A surface that mixes exposed hydrocarbon, charged side chains and open backbone groups poses a chemical problem: a binder must cover the greasy parts while giving a partner to each polar group it hides from water. Here that surface belongs to the sulfur carrier protein ThiS from an unclassified Polaribacter, and the binder is an antibody Fv.

Target sequence: MMTIKVNNETQDISKNTTLQELVDFLKVKTNGIAIAINSNVVKRTDWSSKTLQQEDVVLIIKSTQGG

Starting design: VH: QVQLQQSGAELMNPGASVKISCKSTGYTFDGYLIEWVKQRPGHGLEWMGEILPAVGATNHNEKFKGKAIFTADASSNTAYMELSSLTSEDSAVYYCARTSNFDNYSIPYWGQGTLVTVSA VL: DVLMTQTPLSLPVSLGDQASISCRSSQTLLSIEGINALEWYLQKPGQSPKLLIYKGSERYSGVPDRVSGSGSGTDFTLKISRVEAEDLGVYYCFQDFTTTSTFGGGTKLEIK

Here is the predicted structure of the unmutated complex.
Amino acid sequence: MMTIKVNNETQDISKNTTLQELVDFLKVKTNGIAIAINSNVVKRTDWSSKTLQQEDVVLIIKSTQGG
Amino acid sequence: QVQLQQSGAELMNPGASVKISCKSTGYTFDGYLIEWVKQRPGHGLEWMGEILPAVGATNHNEKFKGKAIFTADASSNTAYMELSSLTSEDSAVYYCARTSNFDNYSIPYWGQGTLVTVSA
Amino acid sequence: DVLMTQTPLSLPVSLGDQASISCRSSQTLLSIEGINALEWYLQKPGQSPKLLIYKGSERYSGVPDRVSGSGSGTDFTLKISRVEAEDLGVYYCFQDFTTTSTFGGGTKLEIK
């Protein structure tokens, strides 16, 4: 198990969890969102290959224009 | 109408720094990525990096880490790129551009470009 | 970094010809959702780049039907069925699959 933050709230996850798996686990509605890890944007096509690390800071941002 | 208006041309001495502005209108500034692109005279387009103004998150082409700093000011709907330690290799047109949305990172909206010339 | 290789570097044509430009990436650009993160841009002299094609094959608004994109994964092609003067300029492919995006080197479409 490892600990990360998602929108400033602590989350415990399994080692080797990808960003896509985190999004699926949290049941985040994915249309129109952007995700940053440690102040770096992770593009949607990279979510399945981006492995989370201990103490990662994840920010999920929703666009108000949709899409 | 989405518009990106860049600051004017700059003539710079070697070793100086320059800050290029990119003012956005016609859309919700925090809802999109801003891309920065370099084009030296007679050369192709080179992706420098991007900023997500909503939270200030960035990505850099590794070549431009340490050279370019991206910032954004939501109160003025303006993104900035600062270039440091200028050399003749930094003489180029620099574009800012906006992505389509968070589901599609294509780049339909471009600023007019800012020419930076670094004297020899 | 994903390497984007365009061929040819220069493509001389006569007006009315078909033109075909190749872009090859060093890794797949096809997402697990089945979307190719590949775009095509045209830059005319003295102008900003203009988006033509996104997702490998989707025409952006206002792009004429004679301009088309095809391919998937690592091999992509831009075709212009009947070249007009407004089509002349430098074409760039662009990948936004990885966090670090990459332009191809460009292909200049010019009159013979």

Every structure and outcome below is predicted by computation, and none is measured. Binder residues carry H: for the heavy chain or L: for the light chain, and target residues have no prefix. Numbering runs sequentially along each chain.

At the start, H:Leu33 and H:Leu52 rest against Val41, H:Val55 against Leu59 and Ile61, and H:Phe102 against Gly32, Ile33, Ala34 and Ser63. Salt bridges join H:Glu50 to Lys43 and H:Asp103 to Arg44, while the light chain reaches Lys43, Thr45 and Asp46. Each variant is made from the best design so far and compared with it.

## Variant 1

How do H:Y27K, H:E50Y and L:A37H affect the starting design?

Result: The variant ranks lower and is dropped. No reliable binding pose emerges, so its contacts are unknown. H:Glu50 pairs with Lys43, and neutral tyrosine cannot balance that charge. This is a plausible cost, although the other mutations may contribute.

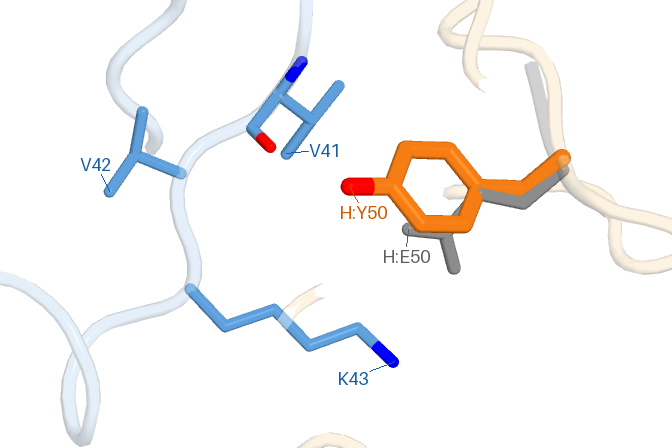
H:E50Y is laid onto the earlier pose near Val41, Val42 and Lys43, with the old side chain gray, the new one orange and target residues blue. These views use one predicted model apiece and draw its polar contacts as dashes; the text counts only contacts that most of the models share.

## Variant 2

What follows from H:V55I, L:T98G and L:T99S?

Result: This combination ranks higher and becomes the best design so far. H:Ile55 meets Leu59 and Ile61 as valine does, perhaps covering them better with its extra carbon. L:Gly98 gains a backbone hydrogen bond to Thr45, and L:Ser99 now holds Asp46 through its backbone. The bonds from L:Phe97 to Thr45 and L:Ser101 to Lys43 disappear, and the net gain cannot be assigned to one mutation.

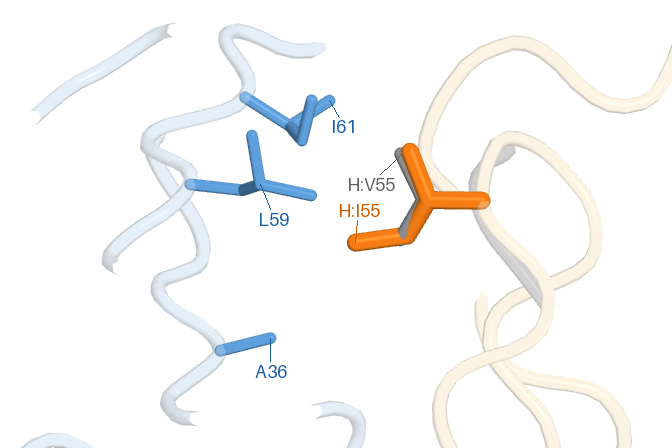
H:V55I is shown beside Ala36, Leu59 and Ile61.

## Variant 3

Where does a design with H:G31L, H:I34M and H:S100L rank?

Result: It ranks far higher, and all three mutations carry forward. In CDR-H1, H:Gly31 only grazes Ser63, whereas leucine lies against Ile61, Lys62 and Ser63. Burying more nonpolar surface probably helps. H:Met34 and H:Leu100 make no lasting target contact, but could matter by shaping the loops.

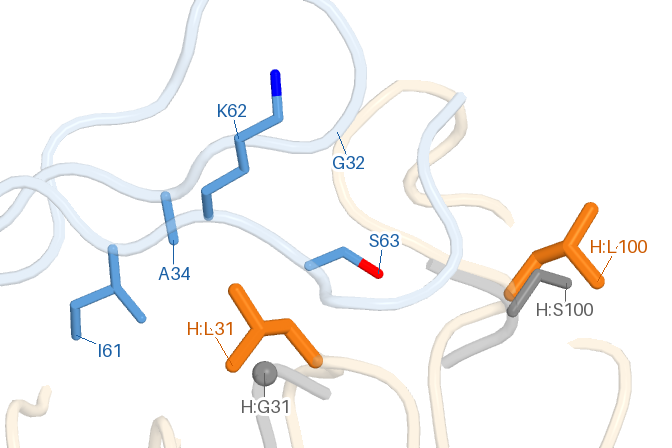
H:G31L and H:S100L appear with Gly32, Ala34, Ile61, Lys62 and Ser63.

## Variant 4

What is the effect of H:F29D, H:T58I and H:I107L?

Result: The design ranks lower and is set aside. H:Thr58 in CDR-H2 forms backbone hydrogen bonds with Ser39, Asn40 and Val41, and isoleucine loses the Val41 link. H:Asp103 also stops resting on Asn31. New bonds from H:Asp29 to Ser63 and H:Asp30 to Thr64 apparently do not compensate.

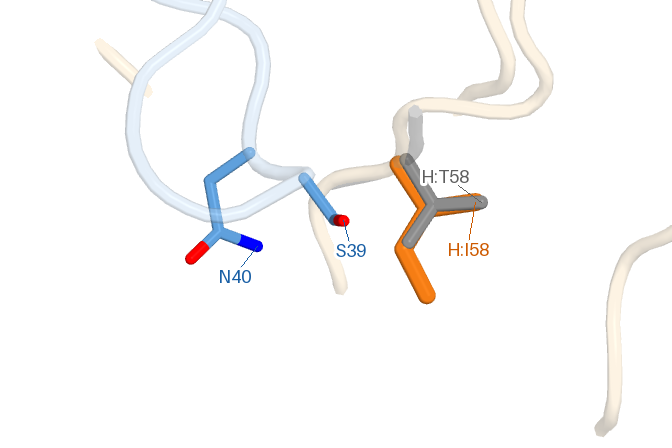
H:T58I is drawn next to Ser39 and Asn40.

## Variant 5

How do H:D30Q, H:F102S and H:D103T fare together?

Result: They rank far lower and are discarded. In CDR-H3, serine gives up the cover that H:Phe102 provides for Ile33 and Ala34. Threonine loses both the salt bridge from H:Asp103 to Arg44 and its bond to the Gly32 backbone. These neighbouring losses likely dominate, while H:Gln30 exchanges a bond to Ser63 for bonding to Thr64.

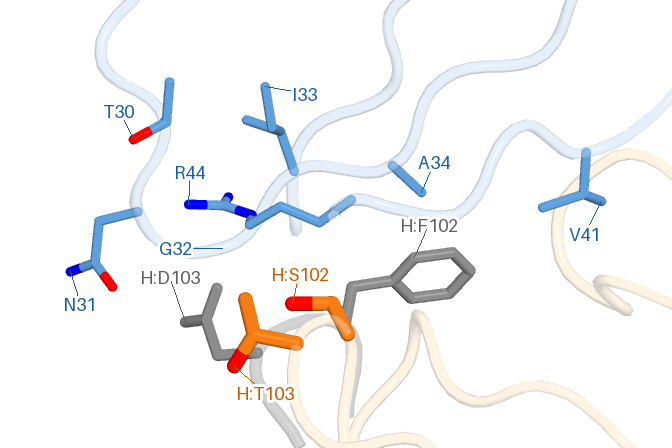
H:F102S and H:D103T are shown with Asn31, Gly32, Ile33, Ala34 and Arg44.

## Variant 6

What happens with H:Y27K, H:L31F and L:I32F?

Result: The variant ranks far lower and is not kept. The prediction cannot place it on the target with confidence. Of the replaced residues, only H:Leu31 has substantial contact, so a rigid ring fitting poorly beside Ile61, Lys62 and Ser63 is one possible cause.

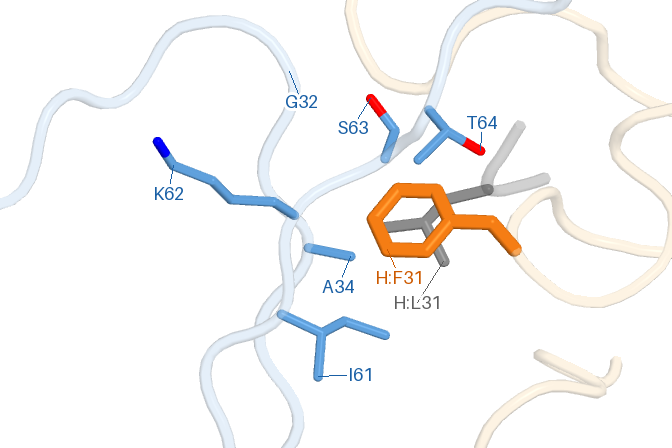
H:L31F appears near Ile61, Lys62, Ser63 and Thr64.

## Variant 7

How does H:L31F do alongside H:N59R and L:D96F?

Result: This set ranks far lower and is dropped. Its pose is too uncertain to read. Besides replacing H:Leu31, it removes H:Asn59, which touches Val41 and bonds to its backbone. A long, charged arginine may not fit that role, so H:Phe31 cannot take all the blame.

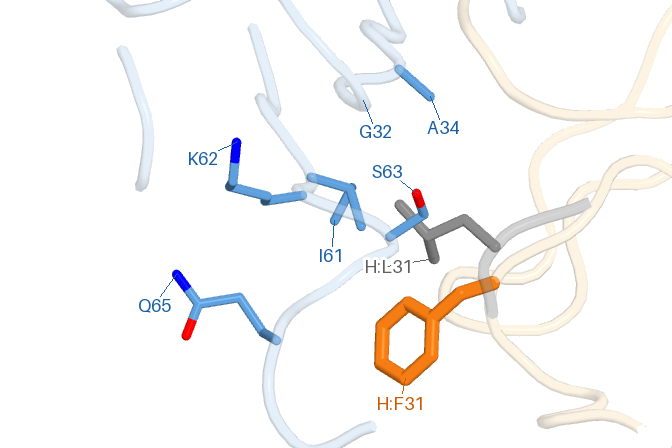
H:L31F is drawn with Ile61, Lys62, Ser63 and Gln65.

## Variant 8

What do H:T99I and H:Y105E do to the ranking?

Result: The pair ranks far lower, and neither is retained. No dependable pose is found. H:Thr99 has no regular target contact, but H:Tyr105 lies along Lys43 and bonds to the Arg44 backbone. Glutamate might seem suited to these basic neighbours, yet charge may be a poor substitute for the ring's shape and reach.

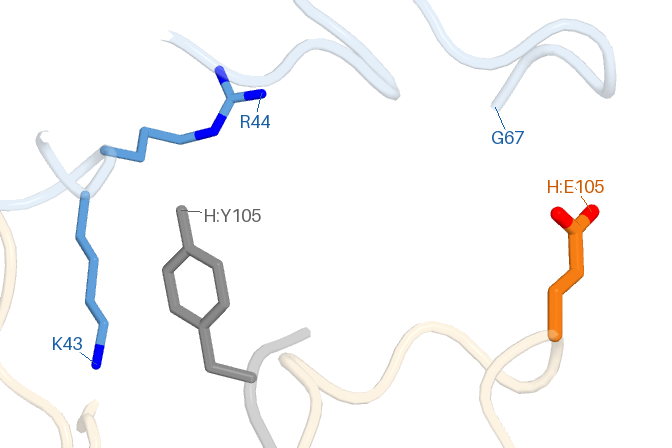
H:Y105E is overlaid on the earlier pose beside Lys43 and Arg44.

## Variant 9

Where do H:T58I, L:D96H and L:G98S leave the design?

Result: It ranks lower, so the best design so far stands. L:Ser98 adds a hydrogen bond to Asp46, and L:His96 remains as marginal to Lys43 as aspartate is. H:Ile58 again lacks the backbone bond with Val41, suggesting that this side chain influences how the main chain lines up.

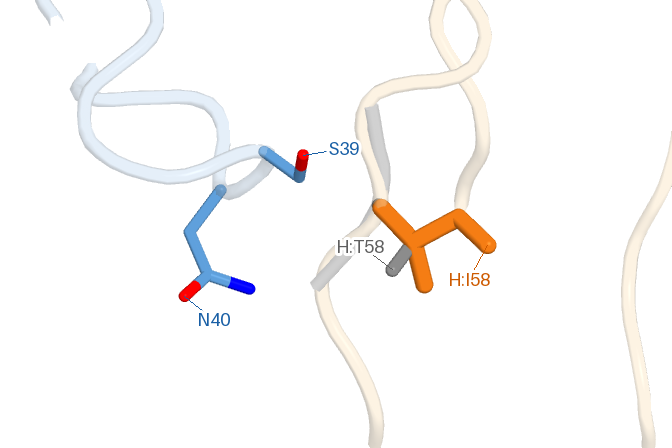
Ser39 and Asn40 are shown alongside H:T58I.

## Variant 10

What comes of H:D30N, H:L31I and H:I55N?

Result: The variant ranks far lower and is rejected. The pose shifts, with H:Ile31 keeping Ile61 but meeting Gly32 and Ile33 in place of Lys62 and Ser63. H:Asn30 loses the bond to Ser63, and contacts with Val41 thin out. H:Asn55 still touches Leu59 and Ile61, where burying a polar amide is probably costly.

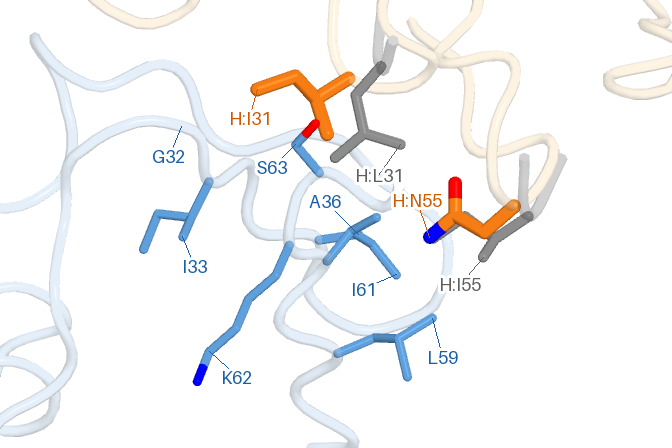
H:L31I and H:I55N appear among Gly32, Ile33, Leu59, Ile61 and Ser63.

## Variant 11

How does the combination H:L31D, H:T58S and L:F97R compare?

Result: It ranks lower and goes no further. H:Asp31 bonds to Thr64 but leaves Ile61 and Lys62, and L:Arg97 only brushes Thr45, where phenylalanine sits closely. H:Ser58 loses the Val41 backbone bond despite keeping a hydroxyl. The added polar contacts seem not to repay these losses.

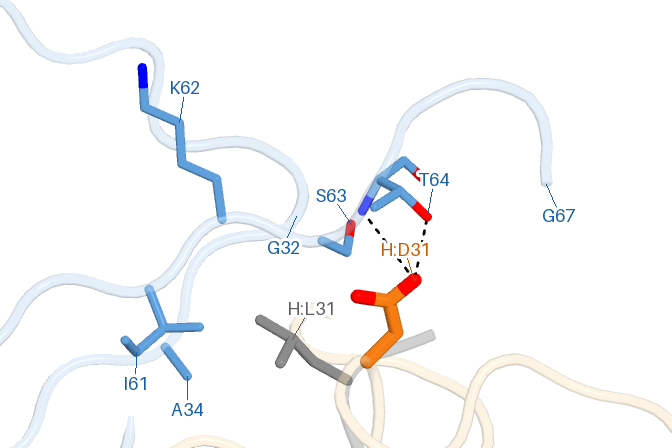
H:L31D is shown with Ile61, Lys62, Ser63 and Thr64.

## Variant 12

What is the outcome of H:T58L with L:F97N?

Result: Together they rank far lower and are dropped. H:Leu58 also lacks the Val41 backbone bond, while L:Asn97 replaces ring contact on Thr45 with a hydrogen bond. Elsewhere H:Ile55 leaves Leu59 and H:Asn59 no longer presses against Val41, which suggests a loosening across CDR-H2.

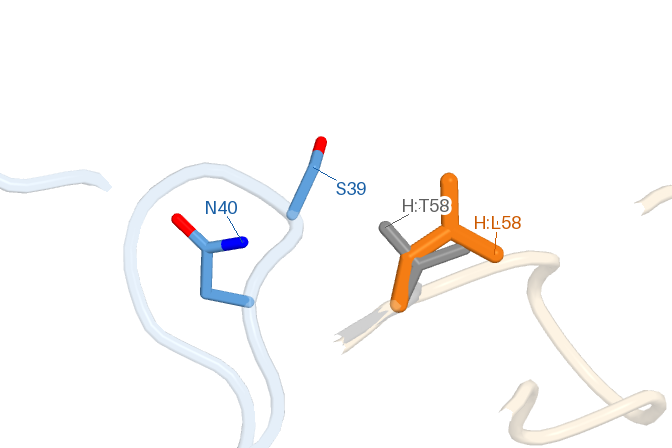
H:T58L is drawn beside Ser39 and Asn40.

## Variant 13

How does the design respond to H:D30L, H:I55L and H:N59F?

Result: It ranks far lower, and the mutations are discarded. There is no trustworthy pose to inspect. Hydrocarbon side chains cannot reproduce the hydrogen bonds from H:Asp30 to Ser63 or H:Asn59 to the Val41 backbone, making those mutations likelier causes than the conservative H:I55L.

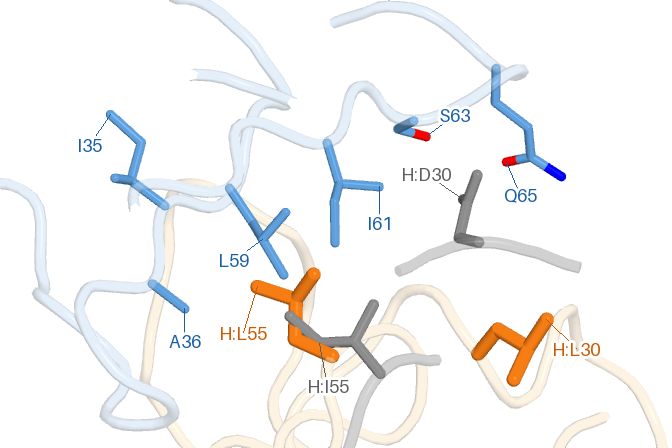
H:I55L and H:D30L are laid onto the earlier pose near Leu59, Ile61, Ser63 and Gln65.

## Variant 14

What happens when H:F29L accompanies H:F102V?

Result: The pair ranks higher, giving a new best design so far. H:Val102 keeps phenylalanine's contact with Ile33 and Ala34 and adds Gly32, so a ring appears unnecessary there. H:Leu29 hardly meets the target, but H:Thr28 gains a backbone bond to Gln65, and H:Asp30 settles against Ser63 and bonds to the Thr64 backbone. H:Leu52 leaves Val41. Either mutation could drive the gain, H:F29L perhaps by repositioning CDR-H1.

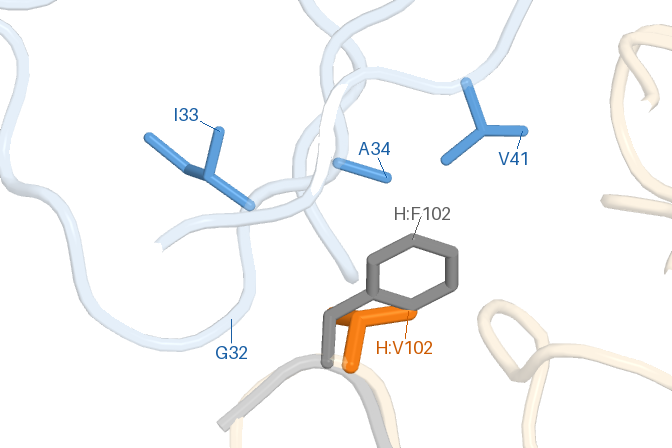
H:F102V appears with Gly32, Ile33, Ala34 and Val41.

## Variant 15

Where do H:D103N, L:S99R and L:S101G rank?

Result: They rank far lower and are not adopted. H:Asn103 hydrogen bonds to Asn31, Gly32 and Arg44, but its neutral amide cannot keep the salt bridge. L:Arg99 retains only the backbone bond to Asp46, L:Gly101 loses serine's bond to Lys43, and CDR-H1 sheds contacts too. Poorer pairing with the target's charged residues is a likely explanation.

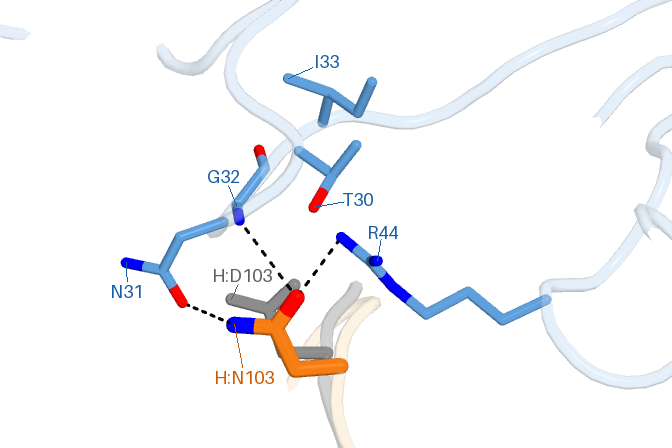
H:D103N is shown near Asn31, Gly32 and Arg44.

## Variant 16

What do H:L31Y and H:I55P bring?

Result: This variant ranks far lower and is set aside. H:Tyr31 keeps Ile61 and Ser63 but loses Lys62, while H:Pro55 keeps Ile61 but loses Leu59. H:Asp30 also gives up bonds to Ser63 and the Thr64 backbone. A bulky ring and a backbone-constraining proline may each disturb their loops.

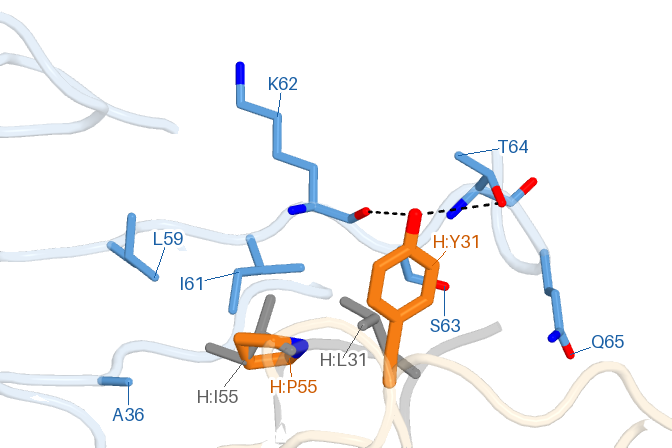
H:L31Y and H:I55P are drawn with Leu59, Ile61, Lys62 and Ser63.

## Variant 17

How do H:L31A, H:V102I and L:F97H compare with the best design so far?

Result: They rank lower, leaving it unchanged. H:Ile102 touches the same residues as valine. H:Ala31 reaches Ser63 but not Ile61 or Lys62, and L:His97 only skims Thr45, so reduced nonpolar cover at these positions is the more likely cost.

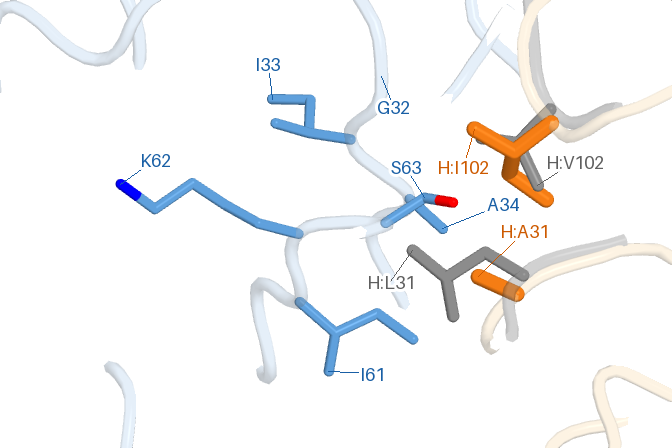
H:V102I and H:L31A appear beside Gly32, Ile33, Ala34, Ile61 and Ser63.

## Variant 18

What is the effect of H:I55L, L:I32T and L:G98K?

Result: The variant ranks about level and is not carried forward. H:Leu55 preserves contact with Leu59 and Ile61, and L:Thr32 loses only a glancing touch on Ser48. L:Lys98 trades a backbone bond to Thr45 for a salt bridge with Asp46, while L:Phe97 picks up a backbone bond to Thr45. These changes may be individually neutral or may cancel.

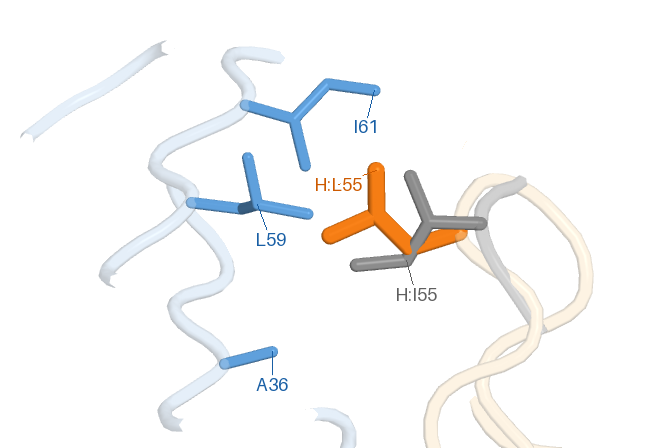
H:I55L is shown against Ala36, Leu59 and Ile61.

## What this target wants

The best design overall is variant 14, which ranks far higher than the start and has a confidently predicted interface. It carries H:F29L, H:G31L, H:I34M, H:V55I, H:S100L, H:F102V, L:T98G and L:T99S.

Final design: VH: QVQLQQSGAELMNPGASVKISCKSTGYTLDLYLMEWVKQRPGHGLEWMGEILPAIGATNHNEKFKGKAIFTADASSNTAYMELSSLTSEDSAVYYCARTLNVDNYSIPYWGQGTLVTVSA VL: DVLMTQTPLSLPVSLGDQASISCRSSQTLLSIEGINALEWYLQKPGQSPKLLIYKGSERYSGVPDRVSGSGSGTDFTLKISRVEAEDLGVYYCFQDFGSTSTFGGGTKLEIK

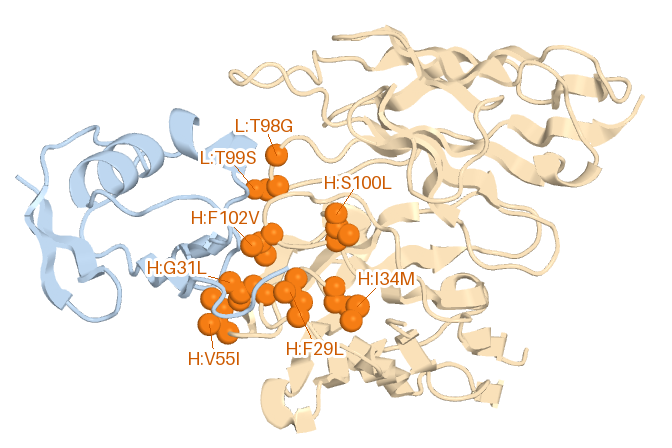
The whole final complex shows the target in pale blue and the binder in pale orange, with side chains that differ from the start as orange spheres.

Because the mutations always come in groups, preferences at single positions are inferences. The predictions favor aliphatic side chains over the target's strands: H:Leu31 on Ile61, Lys62 and Ser63, H:Ile55 or perhaps leucine on Leu59 and Ile61, and H:Val102 on Gly32, Ile33 and Ala34.

Around these, they favor matched polar partners. H:Glu50 and H:Asp103 supply negative charge for Lys43 and Arg44. H:Thr58 and H:Asn59 hydrogen bond along Ser39 to Val41, H:Asp30 along Ser63 to Gln65, and L:Ser99 and L:Ser101 to Asp46 and Lys43. The rings of H:Tyr105 and L:Phe97 cover Lys43 and Thr45.

The predictions argue against aromatic, very small or charged replacements for H:Leu31, and against asparagine or proline in place of H:Ile55. They also disfavor replacing H:Thr58, H:Asn59, H:Tyr105 or L:Phe97, neutralizing the salt-bridging acids, and giving up close nonpolar contact for an extra hydrogen bond.